# Changing a nanobody against a glutaredoxin-related protein

The target was a glutaredoxin-related protein from Bacteria candidate phyla.

Target sequence: MMRVIIYTTPTCRSCGVAKQFLAERGVGFTEYDISKDQKKMVELVSRTGRASVPIIEIDGDFIVGFDKHRLAKKLGLL

Starting nanobody, numbered sequentially along the chain: QVQLVESGGGVVQPGRSLRLSCAASGSTSRIKLMGWYRQAPGKQRELVASIDVGTGSTNYADSVKGRFTISRDNSKNTMYLQMNSLKPEDTAVYYCYALVLSSPDPFSSDAYLYWGQGTQVTVSS

Backbone model:
Amino acid sequence: MMRVIIYTTPTCRSCGVAKQFLAERGVGFTEYDISKDQKKMVELVSRTGRASVPIIEIDGDFIVGFDKHRLAKKLGLL
Amino acid sequence: QVQLVESGGGVVQPGRSLRLSCAASGSTSRIKLMGWYRQAPGKQRELVASIDVGTGSTNYADSVKGRFTISRDNSKNTMYLQMNSLKPEDTAVYYCYALVLSSPDPFSSDAYLYWGQGTQVTVSS
């Protein structure tokens, strides 16, 4: 079972689209609201070079932004 | 663009205090977070403290809680780190950072991270 984490903020519109994409395809995920966790926000920038949400972590690999094709491919849905 | 300039570093004995400053200039109206990282010789850079510019909410690494205090003076666009009860383990280059939102749009997800040049803090007898 792949571990899927999505990093979001409450105001991120594309984060909602990403969550919907995962939910419609039955993919379980943990959501992490980085607006409530300053340490995690800075940690993500340190690891990825980006602070733009959504950031989707799949088994330790990071996808910055919502890229439908890249995400589907990584999850084995294509 | 945001420019950050640190000051206040130096060499002090264990148990003493230092106060670091970080002055921000440029396009500062969209700064969301400011804070400090440090990097000791042979170690990875670690978060020390951060402050949310809008709410004033602070966060600290466990290793500095109760000893370090982050604060900000809105009128001067300057952030401070008060470092009390300094230990040799606090020896590092201290970098200030600013996380800046790319847009005032509440639906924007873009943010950028800016760094200062670093200031050396050395705690030794």
């Amino acid at each position: 079972m792949m571990r899927v984490i999505i990093y979001t903020t409450p105001t991120c519109r594309s984060c909602g689209v990403a969550k919907q994409f995962l939910a419609e395809r039955g993919v379980g995920f943990t959501e992490y609201d980085i607006s409530k966790d300053q340490k995690k926000m800075v940690e993500l920038v340190s690891r990825t070079g980006r602070a733009s949400v959504p950031i989707i972590e799949i088994d330790g690999d990071f996808i910055v932004g919502f890229d439908k094709h890249r995400l589907a491919k990584k999850l084995g849905l294509l | 663009q945001v420019q950050l300039v640190e000051s206040g570093g130096g060499v002090v004995q264990p148990g003493r205090s230092l106060r670091l400053s970080c002055a921000a200039s440029g396009s500062t109206s969209r700064i969301k977070l400011m804070g400090w990282y440090r990097q000791a010789p042979g170690k990875q850079r670690e978060l020390v403290a951060s402050i949310d510019v809008g709410t004033g909410s602070t966060n600290y690494a466990d290793s500095v809680k109760g000893r370090f205090t982050i604060s900000r003076d809105n009128s001067k666009n300057t952030m401070y780190l008060q470092m009390n009860s300094l230990k040799p383990e606090d020896t590092a280059v201290y970098y200030c950072y600013a996380l800046v939102l790319s847009s005032p749009d509440p639906f924007s997800s873009d943010a950028y991270l800016y760094w200062g040049q670093g200031t050396q803090v050395t705690v030794s007898s």

All complexes were modeled, and the binding outcomes drawn from them were predictions rather than measurements.

## Mutant 1

The binder received four changes: L to I at position 33 in CDR1 and, in CDR3, V to R at 100, S to F at 108 and A to S at 111. The mutant scored below the starting design, which remained the incumbent. L33 had rested against target Q38 and M41, A111 had grazed target A51, and the others had lacked steady contacts. The new complex could not be modeled reliably, and no single change could be blamed.

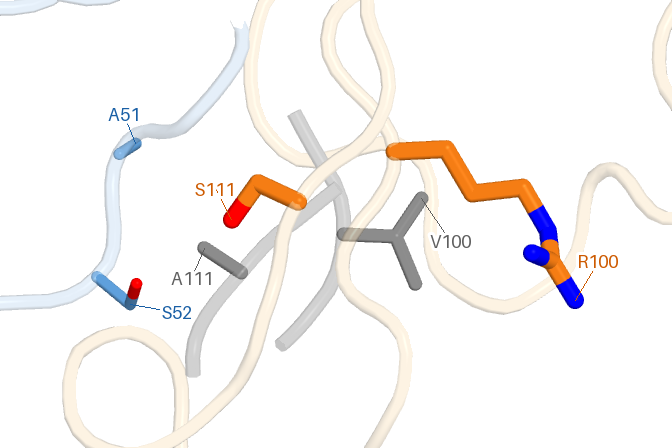
A to S at 111 and V to R at 100 (old side chains gray, new orange), with target A51 and S52 (blue). Only one of the repeated predictions is pictured each time, with dashes for its possible hydrogen bonds; the text counts only contacts that most of the models share.

## Mutant 2

Changing A to R at position 111 alone gave a predicted loss. Alanine had sat at the edge of target A51. Long, charged arginine may not have fitted there, though its placement was uncertain.

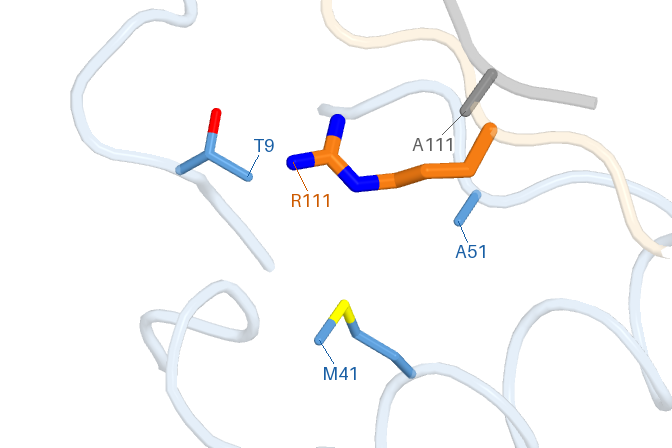
A to R at 111, with target T9, M41 and A51.

## Mutant 3

S to D at position 50 in CDR2, with L to F at position 113 in CDR3, was predicted to diminish binding. S50 had hydrogen-bonded to target Q38, and L113 had lain against target V45. No dependable arrangement emerged; either the added charge or the larger ring could have disturbed these helix contacts.

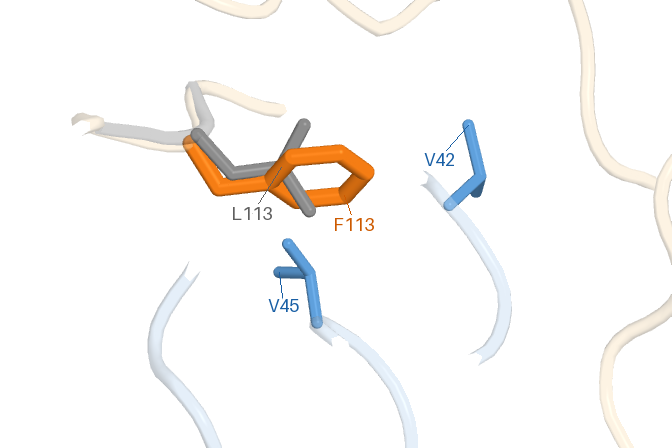
L to F at 113, overlaid on the earlier pose, with target V42 and V45.

## Mutant 4

With S to A at position 108, the mutant scored level with the incumbent and was not kept. Neither residue touched the target steadily, which probably explained why the hydroxyl was dispensable.

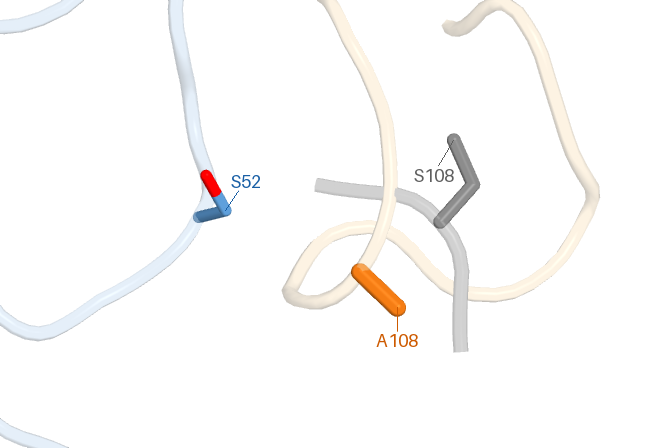
S to A at 108, overlaid on the new pose, with target S52.

## Mutant 5

For L to F at position 99 in CDR3, the predicted effect was negative. Leucine had nestled against target M41, whereas the mutant could not be placed with confidence. Both side chains are hydrophobic, so size or shape was the likelier problem.

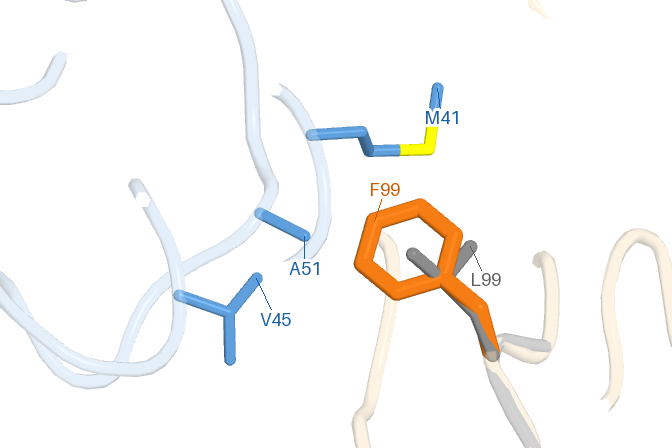
L to F at 99, overlaid on the earlier pose, with target M41, V45 and A51.

## Mutant 6

I to G at position 51 in CDR2 brought a predicted gain, making this mutant the incumbent. Isoleucine had only brushed target Q38, but glycine hydrogen-bonded to it through the binder's backbone. A small loop adjustment may have brought the main chain within reach of the glutamine.

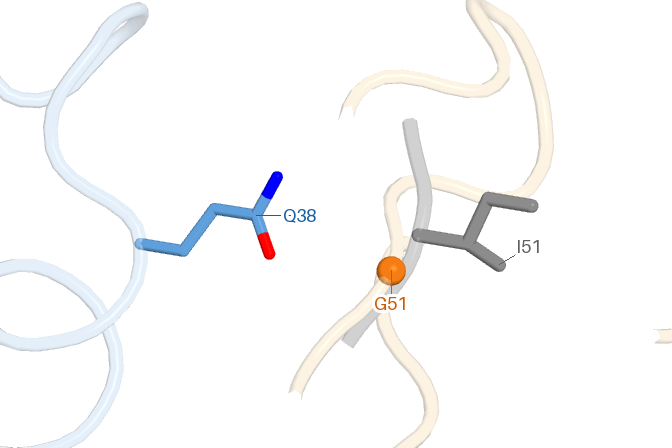
I to G at 51, with target Q38.

## Mutant 7

Y to E at position 112 in CDR3 scored below the new incumbent. Tyrosine had made marginal contact with target V45, and the mutant's binding geometry was unresolved. A charge near that nonpolar side chain may have been costly, or the ring may have supported the loop.

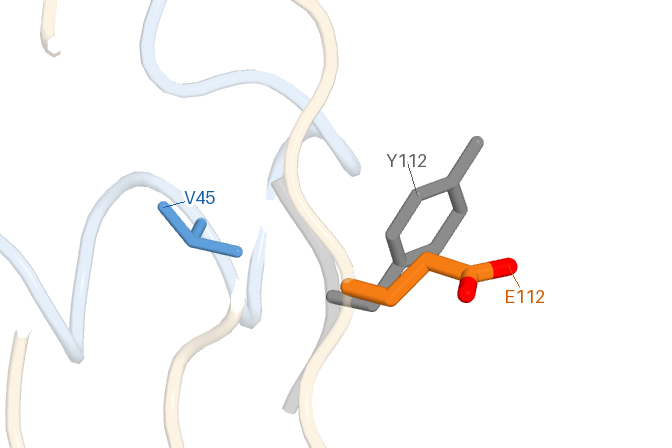
Y to E at 112, with target V45.

## Mutant 8

Changing D to L at position 52 in CDR2 produced a large predicted loss. Aspartate had scarcely reached target Q38, and the mutant gave no trustworthy complex. Such a faint contact did not explain the size of the loss.

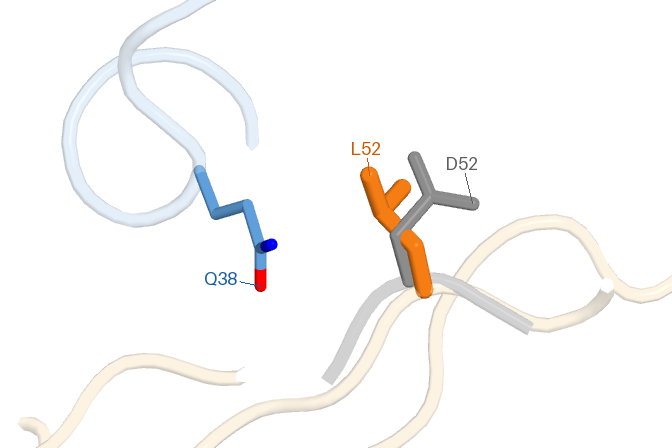
D to L at 52, with target Q38.

## Mutant 9

This mutant combined G to F at position 51 and S to V at 57 in CDR2 with F to E at 107 and S to Q at 108 in CDR3. It was predicted to boost binding, and all four changes were kept.

Binder positions 51 and 57 retained their hydrogen bonds to target Q38, plausibly because backbone bonds can survive side-chain replacement. F107 had packed against target T9, I34, S35 and M41 and paired backbones with V53, whereas E107 only skimmed target S14 and S52. Q108 lightly touched target R50 as well as S52. Binder A111 gained packing against R50, while binder S109 lost its backbone bond to target A51. With so much contact surrendered, the gain had no clear structural explanation.

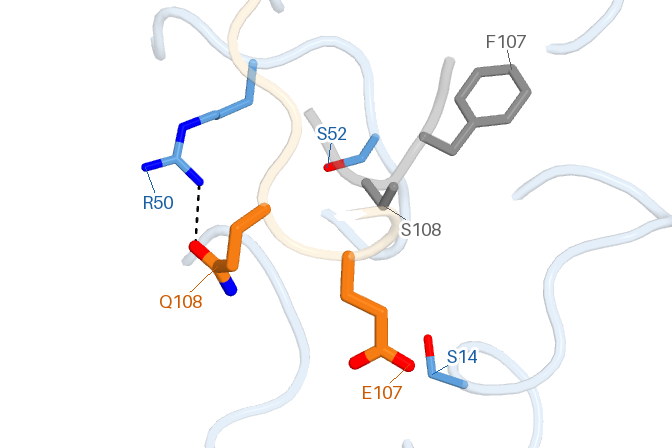
F to E at 107 and S to Q at 108, overlaid on the new pose, with target S14, R50 and S52.

## Mutant 10

Together, K to W at position 32, V to Y at 57, N to S at 59 and L to W at 113 scored far below the incumbent. K32 in CDR1 had leaned on target M41. In CDR2, V57 had bonded to target Q38, and N59 to the backbone of target K36 and Q38. L113 had covered target V42, V45 and S46. Bulky rings may have crowded the helix, or serine may have been too short, but the model was too uncertain to tell.

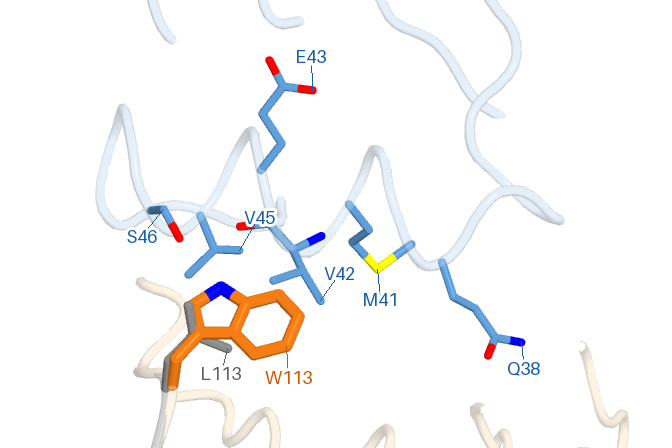
L to W at 113, overlaid on the earlier pose, with target Q38, M41, V42, E43, V45 and S46.

## Mutant 11

The predicted effect of P to I at position 106 in CDR3 was positive, and the change was carried forward. Proline had just reached target S52; isoleucine settled against target A51. This nonpolar contact, or release from proline's backbone constraint, apparently outweighed the lost packing between binder A111 and target R50.

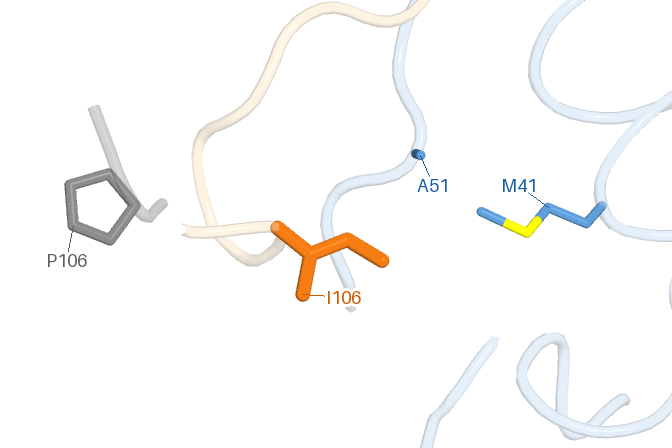
P to I at 106, overlaid on the new pose, with target M41 and A51.

## Mutant 12

Pairing L to F at position 99 with L to A at position 113 was predicted to diminish binding sharply. Between them, the leucines had covered target M41, V42, V45 and S46. The mutant found no convincing placement. Phenylalanine had already been unfavorable alone, and shortening residue 113 probably removed useful packing too.

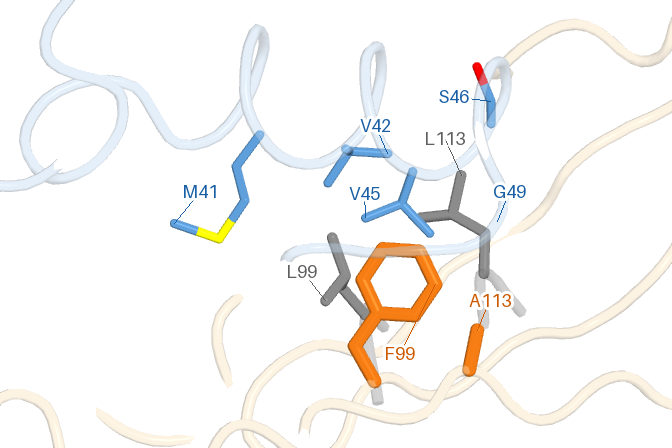
L to F at 99 and L to A at 113, with target M41, V42, V45, S46 and G49.

## Mutant 13

K to A at position 32, with Y to F at position 112, gave a predicted loss. Alanine lost lysine's contact with target M41, while residue 112 still grazed target V45. Binder N59 also let go of target Q38, although binder S109 gained a backbone bond to target S52 and A111 regained target R50. Losing lysine's long hydrocarbon stem was a plausible cause, but was not tested alone.

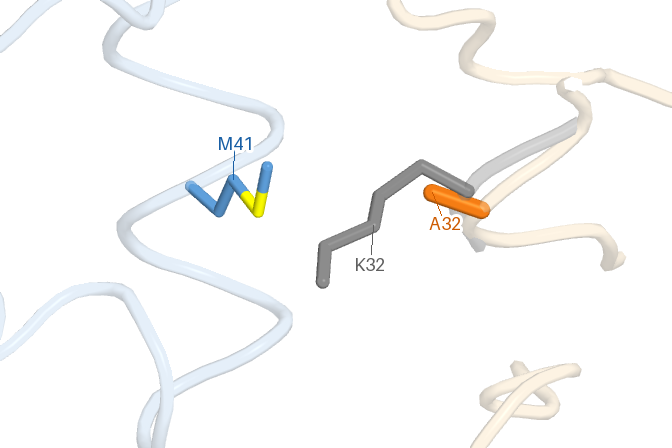
K to A at 32, with target M41.

## Mutant 14

With R to Y at position 30 in CDR1 and Y to Q at position 97 in CDR3, the mutant scored above the incumbent and replaced it. Residue 30 had no steady contact before or after. Packing against target V42 faded at residue 97 and vanished at binder framework residue Y37. Meanwhile, target R50 gained hydrogen bonds with the backbone of binder E107 and S109, plus packing from A111. CDR3 may have resettled favorably, though neither change could be credited separately.

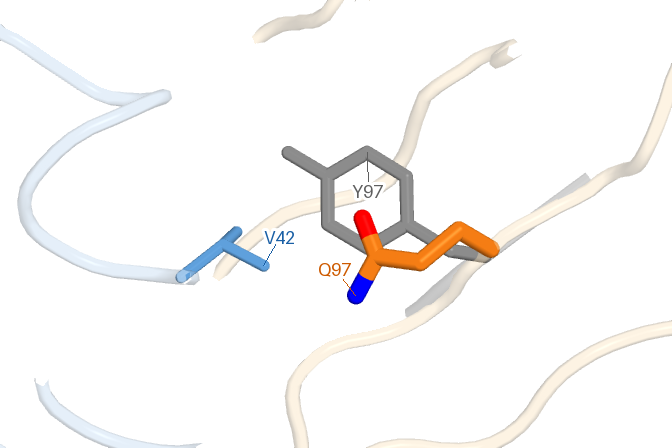
Y to Q at 97, with target V42.

## Mutant 15

The changes were L to S at position 33, Q to L at 108, D to W at 110 and L to T at 113. Their predicted effect was strongly negative. Q108 and D110 had only skirted target R50, whereas the leucines had covered the target helix at Q38, M41, V42, V45 and S46. No reliable complex resulted, but replacing those leucines with small polar residues seemed the likeliest cause.

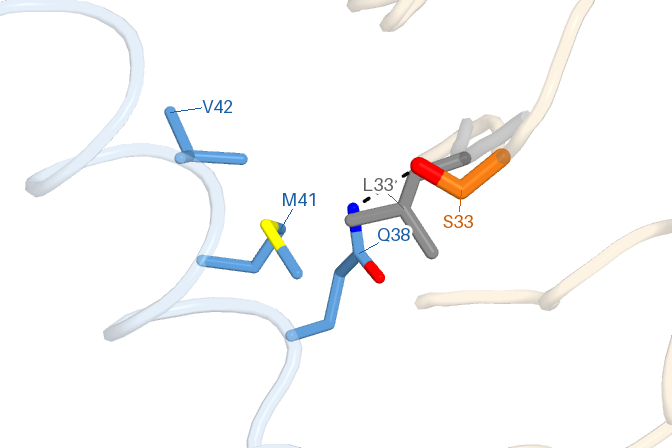
L to S at 33, with target Q38, M41 and V42.

## Mutant 16

S to V at position 109 in CDR3 scored below the incumbent. Valine kept the backbone bond to target R50 and added one to target A51. However, binder N59 lost its bond to target K36, I106 its packing against A51, and E107 its bond to R50. The branched side chain may have shifted the loop at its neighbors' expense.

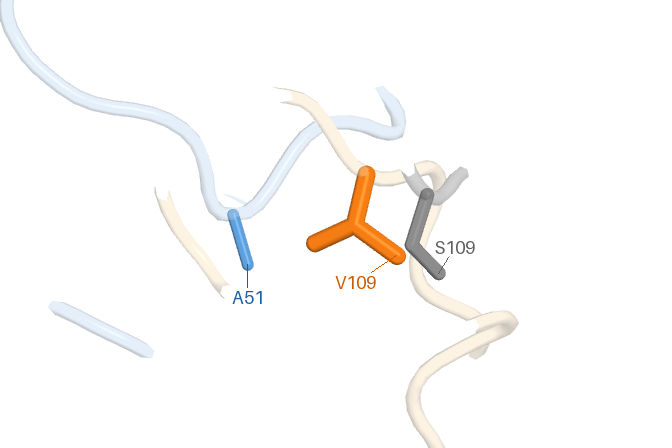
S to V at 109, with target A51.

## The resulting design

Mutant 14 was the best overall, scoring far above the start with a moderately confident predicted interface. It carried Y30, F51, V57, Q97, I106, E107 and Q108.

Final sequence: QVQLVESGGGVVQPGRSLRLSCAASGSTSYIKLMGWYRQAPGKQRELVASFDVGTGVTNYADSVKGRFTISRDNSKNTMYLQMNSLKPEDTAVYYCQALVLSSPDIEQSDAYLYWGQGTQVTVSS

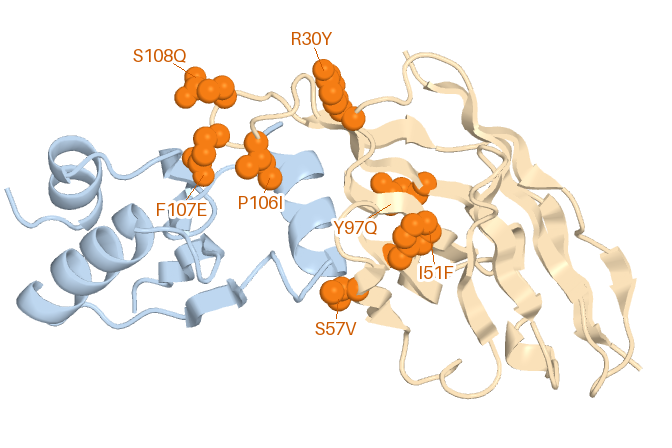
The final complex, with the target pale blue, the binder pale orange and side chains differing from the start as orange spheres.

## What this target wanted from a binder

The predictions favored medium-sized aliphatic side chains against the target helix: binder L33, L99 and L113 over M41, V42 and V45, supported by binder K32 on target M41 and framework L47 on target K39.

Target Q38 served as a polar anchor, bonded by binder S50 and N59 and by the backbone at 51 and 57, where side chains could vary. Along the target's G49 to A51 loop, the favored binder offered hydrophobic I106, small A111 and backbone bonds from E107 and S109.

The predictions disfavored F99, R111, E112, V109 and especially L52 in the binder, each tested alone. Every mutant replacing K32, L33 or L113 also lost ground, although always alongside other changes, which argued for keeping the lysine and avoiding bulkier, smaller or polar substitutes for those leucines.